The target was a Rap1a immunity protein domain-containing protein from Oxalicibacterium flavum, possibly a single domain of it: MQMLLVGSFNTFALDGNYYHNVCNAKDAREGICVGFINGFMNGVSAQAYLTKQQKFFCLPEHVTTLQLIDLFKKQLRDEPQIRHLPSEVLFGGLLKDTFPCR

The starting binder was a 120-residue nanobody, numbered here sequentially along the chain: QVQLQESGGGLVQPGGSLRLSCAASGSVGRLDIMGWYRQDPGKGRELVALIFYDGIPLYAGSVKGRFTISRDNAKNTVYLEMSSLKPEDTAVYYCNAVQKIGPGRFASFWGQGTQVTVSS

In silico complex, binder last:
């Protein structure tokens, strides 16, 4: 039991290098990028709802998933020196910087 | 420019403990994220732990519960307390710091690494 939980998720970090490759792929791997963005946004929304807390970013109405993907791809392209960070840290930081509250 | 200096590596037996330190010097502003990576033989560098400026940590699953990361913002220093060490933890451990330098702009700095060897 212990081995499955630790070994399966720990061996290969899903970082900026991973998503730089899959978000720019010209095949079915592009779906992994979409899934990450949507999963992240849904997870943050669910956490905010369940804890009755404000999100750490303030998304304007009408910002689309494609727009968010383009922003993430730009960050990964332009800032290779941080691609080693976990993808959630990278994307969360991008949202906070791009869509600050107040 | 920021320079990072690791210390505390060495040789220990399985089940042993070590404490790594990494001190930042130079033109040190706020270091938004500090962390530890390791390089296993035959693999690239992998995340061990990182810590945000406010003290919130993030751990790789393989070390959670055995390693503790902490930081002292006044000293610009990050620590890694390693316990219950296993031969699989044998690696060169690298300190990393990430500094926000503008909207969407970051600098990243690496130490030279410190060897940790866990041998039975």
């Amino acid at each position: 039991m212990q081995m499955l939980l630790v070994g399966s998720f720990n061996t290969f970090a899903l970082d900026g290098n991973y998503y730089h490759n899959v978000c720019n792929a010209k095949d079915a791997r592009e779906g992994i990028c979409v899934g990450f963005i949507n999963g992240f946004m849904n997870g943050v929304s669910a956490q905010a709802y369940l804890t009755k807390q404000q999100k750490f970013f303030c998304l304007p109405e009408h910002v689309t998933t494609l727009q968010l993907i383009d922003l993430f791809k730009k960050q990964l392209r332009d800032e290779p020196q941080i691609r080693h960070l976990p993808s959630e840290v990278l994307f969360g930081g991008l949202l906070k910087d791009t869509f600050p509250c107040r | 420019q920021v320079q990072l200096q690791e210390s505390g590596g060495g040789l220990v037996q399985p089940g042993g403990s070590l404490r790594l330190s990494c001190a930042a010097s130079g033109s040190v502003g706020r270091l938004d994220i500090m962390g530890w990576y390791r390089q296993d033989p035959g693999k690239g560098r992998e995340l061990v732990a990182l810590i945000f400026y406010d003290g919130i940590p993030l751990y790789a699953g393989s070390v959670k519960g055995r390693f503790t990361i902490s930081r002292d913002n006044a000293k610009n220093t990050v620590y890694l307390e390693m316990s219950s060490l296993k031969p699989e933890d044998t690696a060169v451990y690298y300190c990393n710091a990430v500094q926000k330098i503008g909207p969407g702009r970051f600098a990243s700095f690496w130490g030279q690494g410190t060897q940790v060897t866990v041998s039975s």

The site combined a loop of the target, spanning Glu79 to Pro86, with helical residues including Val89 and Asp97. The nanobody's CDR3 reached the target's Gln81, Ile82, His84, Leu85 and Asp97, while CDR1 touched Leu85 and CDR2 touched Pro86 and Val89. From the framework, the binder's Tyr37 and Trp110 lay against the target's His84, and Leu47 against Pro86.

All structures and effects on binding were computed rather than measured. Each mutant was made from the best design so far, called the reference, and compared with it.

## Mutant 1: Val98Ala

The short version for Val98Ala: much weaker predicted binding. In the binder's CDR3, Val98 had rested against the target's Ile82 and Leu85, and with alanine no reliable binding arrangement emerged. A lone methyl group was probably too small to cover these hydrophobic side chains. Valine stayed.

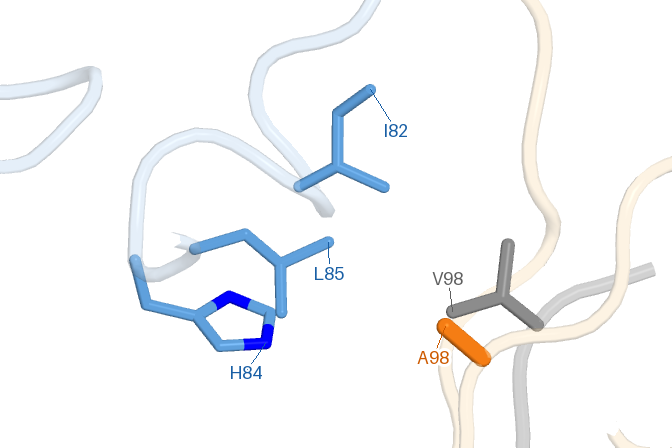
Val98Ala is shown near the target's Ile82, His84 and Leu85, with the old side chain gray, the new one orange and target residues blue. Here and below, any dashes link polar atoms that lie close in one sampled model; the text counts only contacts that most of the models share.

## Mutant 2: Ser108Asn

Next came Ser108Asn, and predicted affinity worsened. Ser108, in CDR3, had lain against the target's Gln81 and hydrogen-bonded to its backbone, whereas the mutant could not be placed with confidence. Asparagine can also form hydrogen bonds, but its longer amide may not have suited a spacing that fitted a short hydroxyl. Serine was kept.

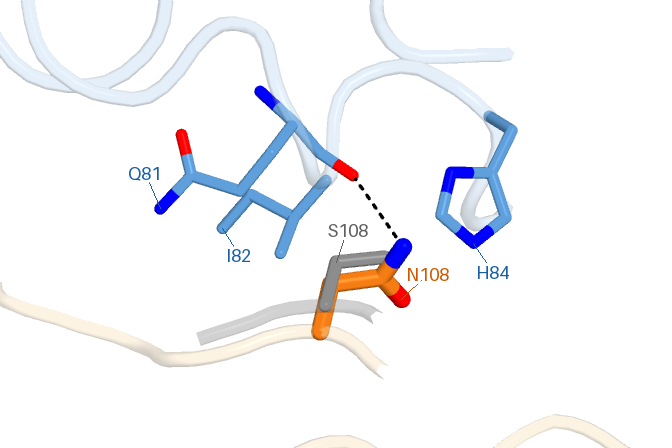
Ser108Asn is shown with the target's Gln81, Ile82 and His84.

## Mutant 3: Ile33Glu, Asn96Leu and Phe106Ser

With Ile33Glu, Asn96Leu and Phe106Ser together, modelled engagement of the target remained about the same. Originally, Ile33 in CDR1 had contacted the target's Leu85, while in CDR3 Asn96 had hydrogen-bonded to His84 and Phe106 had met Gln81 and Ile82.

The mutant bound in a different orientation, with Glu33 only grazing the target's Val89 and Gly93, Leu96 grazing Val89, and Ser106 grazing Ile82. Such sparse contacts did not explain the tie, and none of the substitutions was adopted.

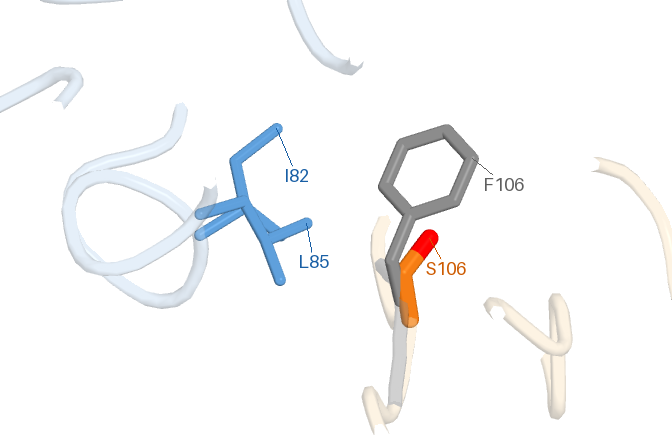
Phe106Ser is shown near the target's Ile82 and Leu85, with the old binder laid onto the new pose.

## Mutant 4: Pro103Lys

The binder with Pro103Lys was predicted to outbind the reference. Pro103, in CDR3, had made no consistent contact, but lysine settled against the target's Asp97. A positive charge near this acid may have helped, although no salt bridge appeared, and removing proline may also have freed the loop to adjust. This mutant became the reference.

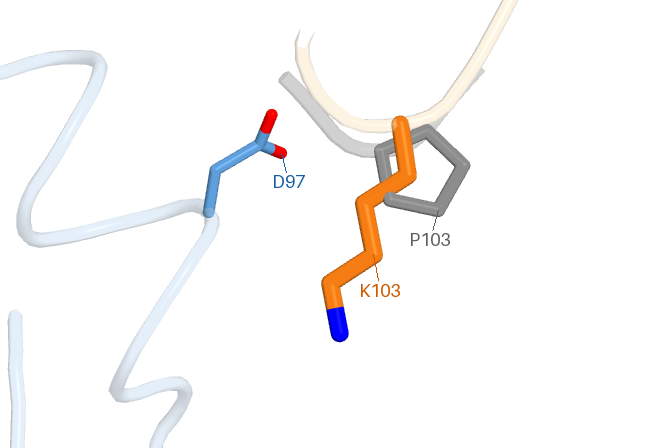
Pro103Lys is shown with the target's Asp97.

## Mutant 5: Lys100His

Lys100His probably impaired binding severely, according to the prediction. Lys100 in CDR3 had formed a salt bridge with the target's Asp97, and the histidine mutant yielded no dependable complex. Histidine is shorter and mostly uncharged at neutral pH, so it likely lacked both the reach and the charge for that pairing. Lysine stayed.

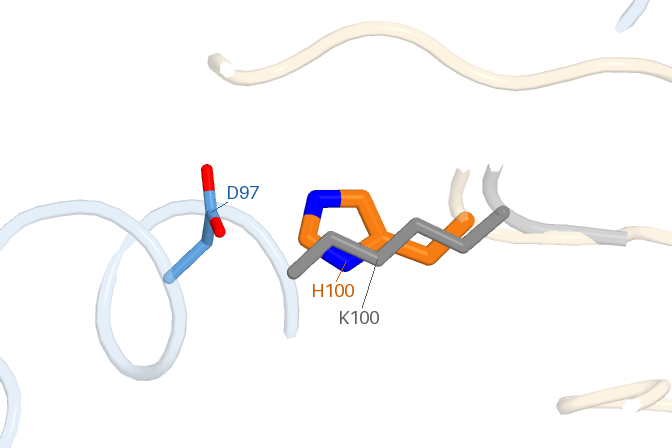
Lys100His is shown with the target's Asp97.

## Mutant 6: Phe106His

In short, Phe106His gave better predicted binding. In the reference, this CDR3 residue had contacted the target's Ile82 and used its own backbone to hydrogen-bond with Glu79 and Gln81. Histidine preserved all of that and added packing and a side-chain hydrogen bond to Glu79, suggesting that a polar ring suited this partly acidic, partly hydrophobic spot.

Elsewhere, the binder's Ala60 gained contact with the target's Phe12, while the binder's Arg105 lost its salt bridge to Glu79. His106 was carried forward.

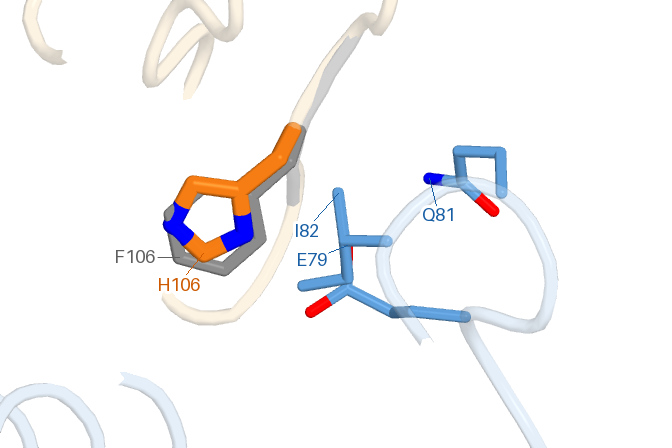
Phe106His is shown with the target's Glu79, Gln81 and Ile82.

## Mutant 7: Gly102Ala

Gly102Ala followed, and computed affinity was maintained. Neither residue at this CDR3 position touched the target consistently, so the added methyl apparently had little to act on. The binder's Lys103 picked up packing against the target's Asp97 and a hydrogen bond to its backbone, while the binder's Ala60 lost Phe12. Glycine remained.

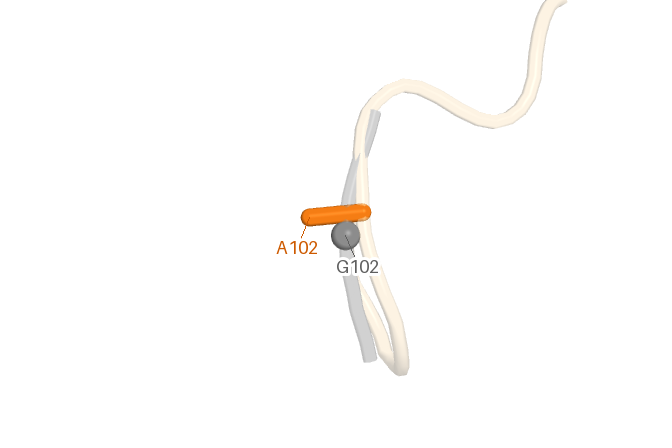
Gly102Ala is shown with no target residue close enough to be drawn.

## Mutant 8: Asn96Tyr

Predicted engagement by the Asn96Tyr mutant waned sharply. Like asparagine, tyrosine lay against the target's His84 and hydrogen-bonded to it, and it also reached Leu85. However, the binder's Val98 lost its contact with Leu85, and Ser108 no longer packed against the target's Gln81. The large ring seemed to gain its contact at its neighbours' expense, so Asn96 was retained.

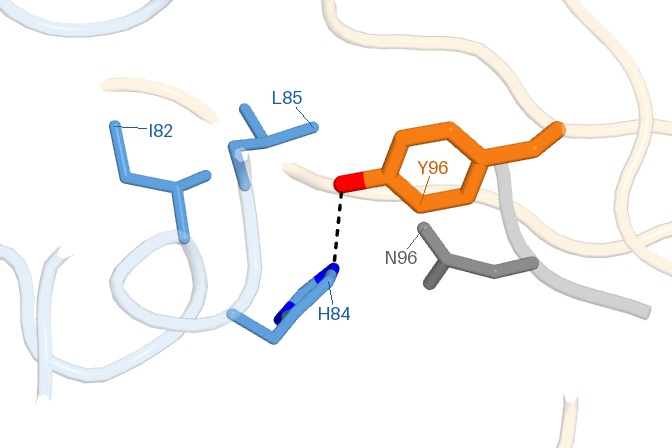
Asn96Tyr is shown with the target's Ile82, His84 and Leu85.

## Mutant 9: Val98Leu

The binder with Val98Leu fell far short of the reference in predicted binding. Valine's fit against the target's Ile82 and Leu85 gave way to an uncertain placement of the whole binder. Since smaller alanine had also fared badly, this position appeared to need valine's size and branching as well as its hydrophobicity. Valine stayed.

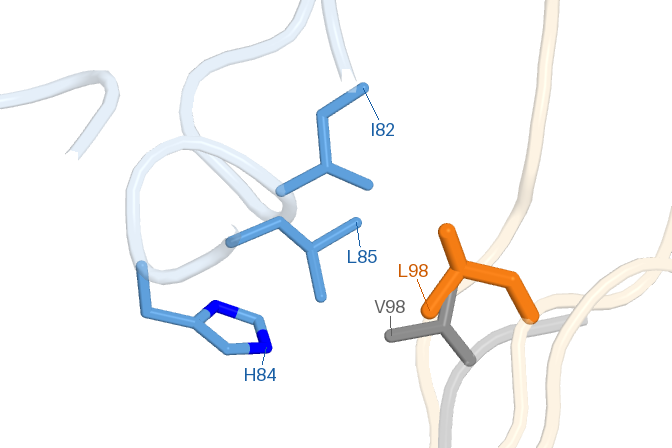
Val98Leu is shown with the target's Ile82, His84 and Leu85.

## Mutant 10: Tyr59Leu

Tyr59Leu probably made no difference to modelled binding. Tyr59, in CDR2, had only brushed the target's Phe12, and leucine made no lasting contact. The aromatic ring evidently contributed little from the edge of the site. The reference was unchanged.

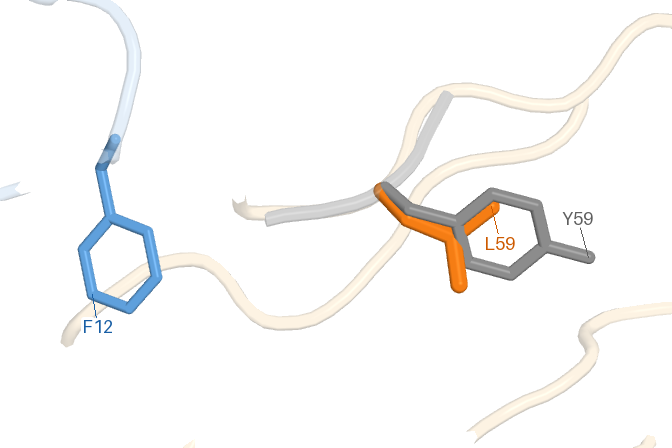
Tyr59Leu is shown with the target's Phe12.

## Mutant 11: Leu58Phe

The short version for Leu58Phe: worse predicted binding. Leu58 in CDR2 had made only glancing contact with the target's Val89, whereas phenylalanine pressed against Pro86 and Glu88. More contact therefore brought no benefit. A nonpolar ring may have been a poor neighbour for the charged Glu88, but the contacts alone did not settle the cause. Leucine was kept.

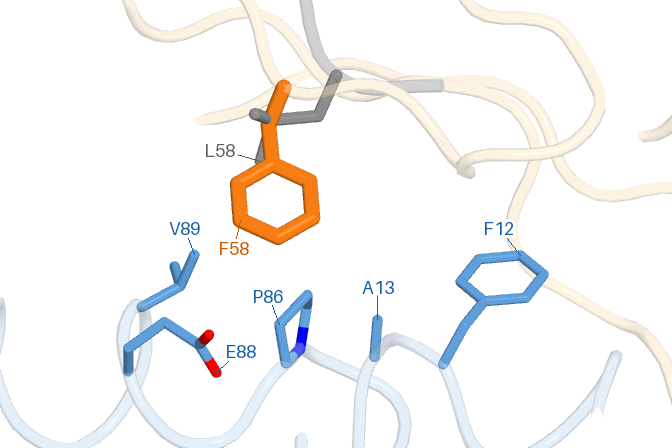
Leu58Phe is shown with the target's Phe12, Ala13, Pro86, Glu88 and Val89.

## Mutant 12: Phe52Tyr, Tyr59Phe and Lys100Met

Phe52Tyr, Tyr59Phe and Lys100Met were combined, and predicted affinity dropped steeply. In CDR2, Tyr52 kept phenylalanine's contact with the target's Val89, while Phe59 lost the faint touch on Phe12. Uncharged Met100 merely skimmed the target's Asp97, where lysine had made a salt bridge. The binder shifted, and its Leu50 lost contact with the target's Leu85.

The missing charge was a plausible cause, in line with Lys100His, but this mutant could not separate the substitutions. All were discarded.

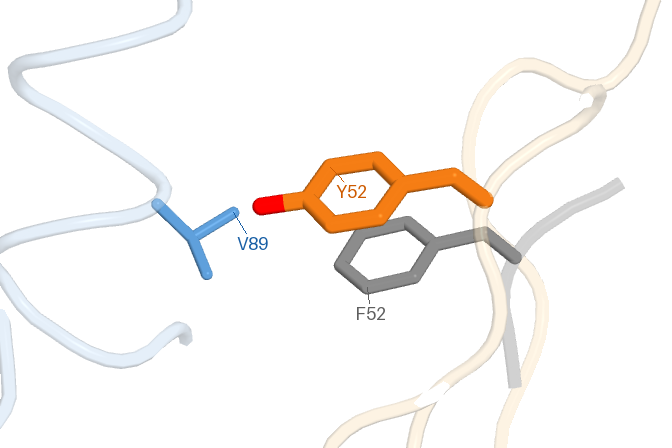
Phe52Tyr is shown with the target's Val89.

## Mutant 13: Lys100Arg

Modelled engagement by the Lys100Arg mutant persisted essentially unchanged. Arginine preserved the salt bridge to the target's Asp97 and also packed against that residue. Either long, positively charged side chain thus appeared to serve. With no clear gain, the reference kept lysine.

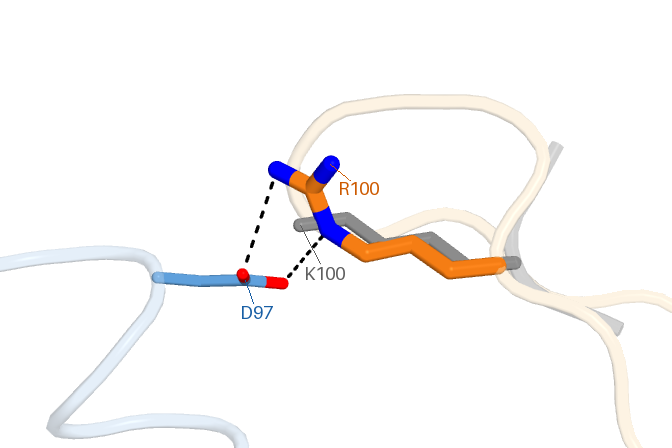
Lys100Arg is shown with the target's Asp97.

## Mutant 14: Leu50Gly, Leu58Thr and Val98Tyr

The binder with Leu50Gly, Leu58Thr and Val98Tyr was predicted to underperform the reference by a wide margin. Leu50 in CDR2 had covered the target's Leu85 and Pro86, Leu58 had brushed Val89, and Val98 had met Ile82 and Leu85. No trustworthy arrangement was found for the mutant. Removing the side chain at 50 and enlarging the one at 98 could each have disrupted the hydrophobic fit, though neither was isolated. The reference stood.

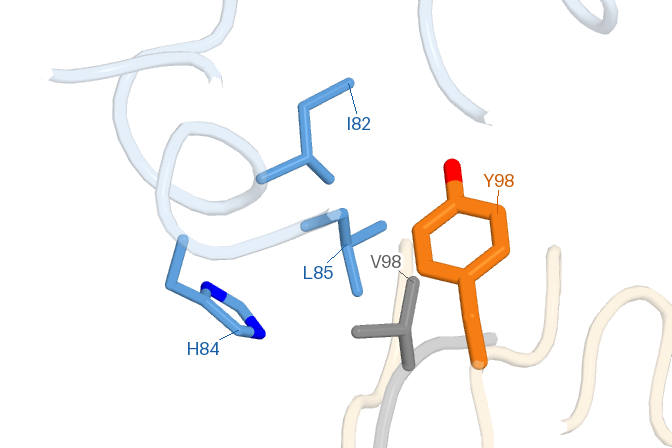
Val98Tyr is shown with the target's Ile82, His84 and Leu85.

## Mutant 15: Phe52Leu

Phe52Leu probably left binding as it was, by the prediction. Phenylalanine had rested on the target's Val89, but leucine found no stable partner, and the binder's Ala60 also lost the target's Phe12. Both contacts appeared dispensable, although nothing was gained and Phe52 remained in the reference.

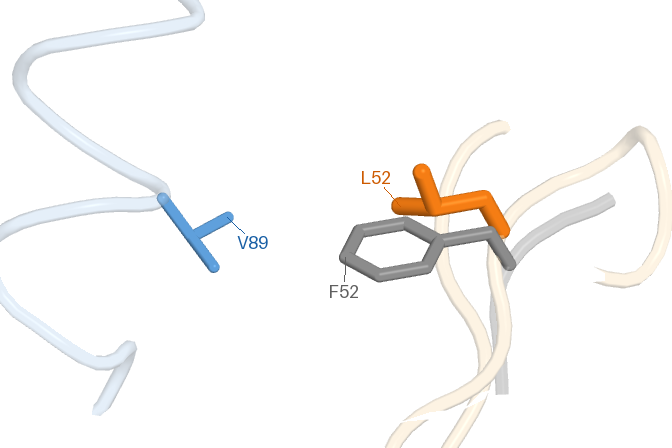
Phe52Leu is shown with the target's Val89.

## Mutant 16: Phe52Asn, Lys100Arg and Gly104Leu

In brief, Phe52Asn, Lys100Arg and Gly104Leu together gave better predicted binding. Asn52 gave up the contact with the target's Val89, while Arg100 kept the salt bridge to Asp97 and packed against it. In CDR3, Gly104 had scarcely reached the target's Glu79 and Asp97, but Leu104 lay against Asp97 and hydrogen-bonded to it through the binder's backbone.

A closer fit around Asp97 was a reasonable explanation. Still, although Lys100Arg had been neutral alone, the other substitutions were never tried singly, so the credit belonged to the combination. All three entered the new reference.

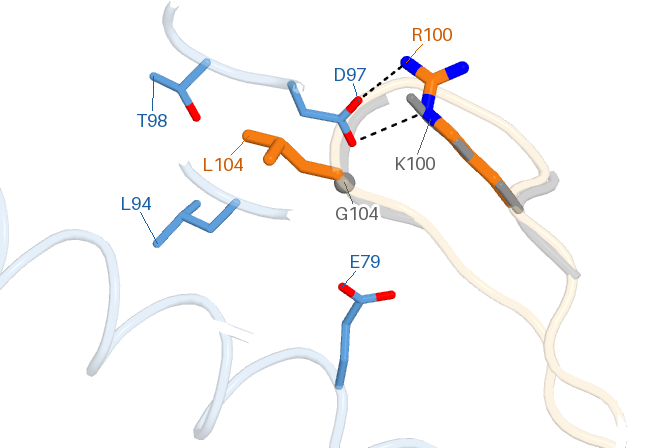
Gly104Leu and Lys100Arg are shown with the target's Glu79, Leu94, Asp97 and Thr98.

## Mutant 17: Leu104Glu

Leu104Glu came next, and computed affinity worsened. Leucine's packing and backbone hydrogen bond with the target's Asp97 disappeared as the binder adopted another orientation, with Glu104 against the target's Leu14 and Tyr18. A negative charge near Asp97 and Glu79 may have disfavoured the earlier arrangement. Leucine stayed.

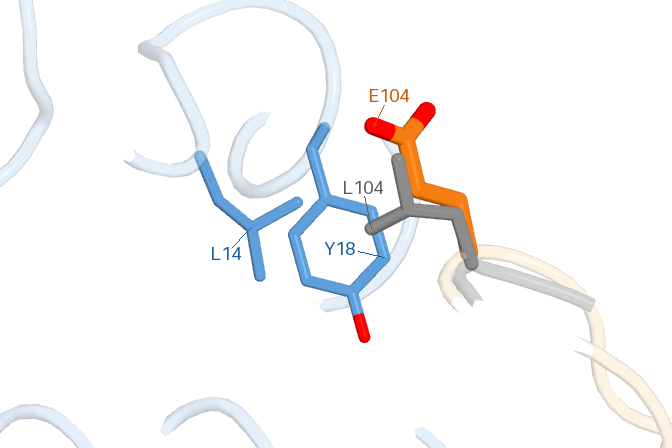
Leu104Glu is shown with the target's Leu14 and Tyr18, with the old binder laid onto the new pose.

## Mutant 18: Arg100Tyr

Predicted engagement by the Arg100Tyr mutant weakened greatly. Tyrosine only grazed the target's Asp97, without arginine's salt bridge. The binder shifted, and its Leu104 lost the backbone hydrogen bond to Asp97, suggesting that the charge pair also held the neighbouring loop in place. Arginine was retained.

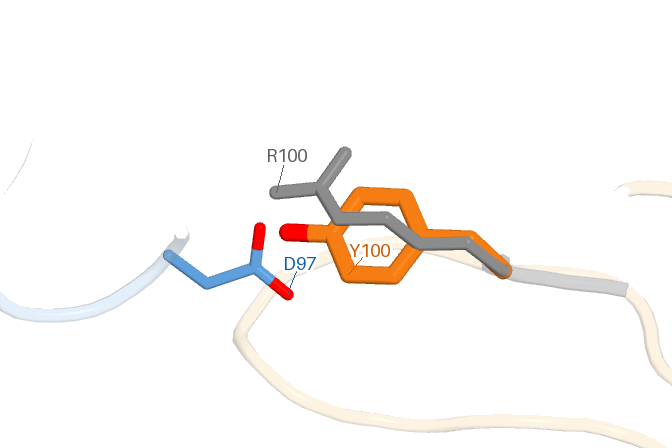
Arg100Tyr is shown with the target's Asp97.

## The resulting design

The best design was mutant 16, which carried Phe52Asn, Lys100Arg, Pro103Lys, Gly104Leu and Phe106His. It was predicted to bind far better than the starting nanobody, with a confidently modelled interface.

Its sequence was: QVQLQESGGGLVQPGGSLRLSCAASGSVGRLDIMGWYRQDPGKGRELVALINYDGIPLYAGSVKGRFTISRDNAKNTVYLEMSSLKPEDTAVYYCNAVQRIGKLRHASFWGQGTQVTVSS

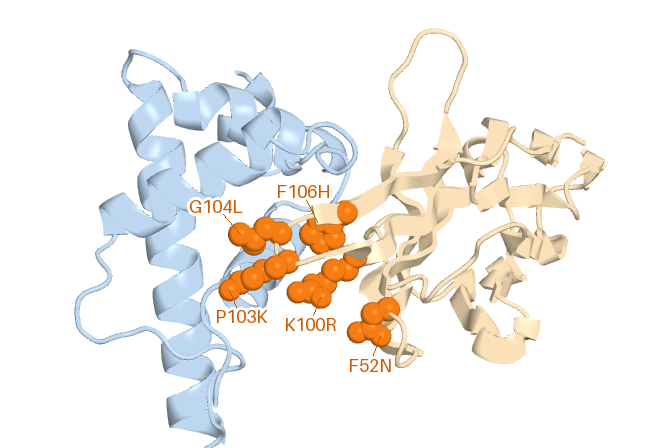
The whole final complex is shown with the target pale blue, the binder pale orange and the side chains that differ from the start as orange spheres.

## What the target wanted

The predictions favoured a close, compact fit on the target's loop. Binder position 98 needed valine over Ile82 and Leu85, with Asn96 at His84 and Ser108 at Gln81. Histidine at 106 suited the meeting point of Glu79 and Ile82. The binder's Ile33, Tyr37, Leu47, Leu50 and Trp110 completed the cover of the target's His84, Leu85 and Pro86, though none was tested alone.

At the target's Asp97, the predictions favoured a long, positive side chain at binder position 100, either lysine or arginine, with Leu104 alongside. Lysine at 103 also helped when introduced, although it held no steady contact in the final complex. Binder positions 52, 59 and 102 tolerated some change.

The changes to avoid, in these predictions, were removing the charge at 100, placing an acid at 104, shrinking or enlarging Val98, and putting a bulkier residue at 58, 96 or 108. New contacts did not by themselves improve predicted binding, and the favoured designs preserved the fit at both the target's loop and its Asp97.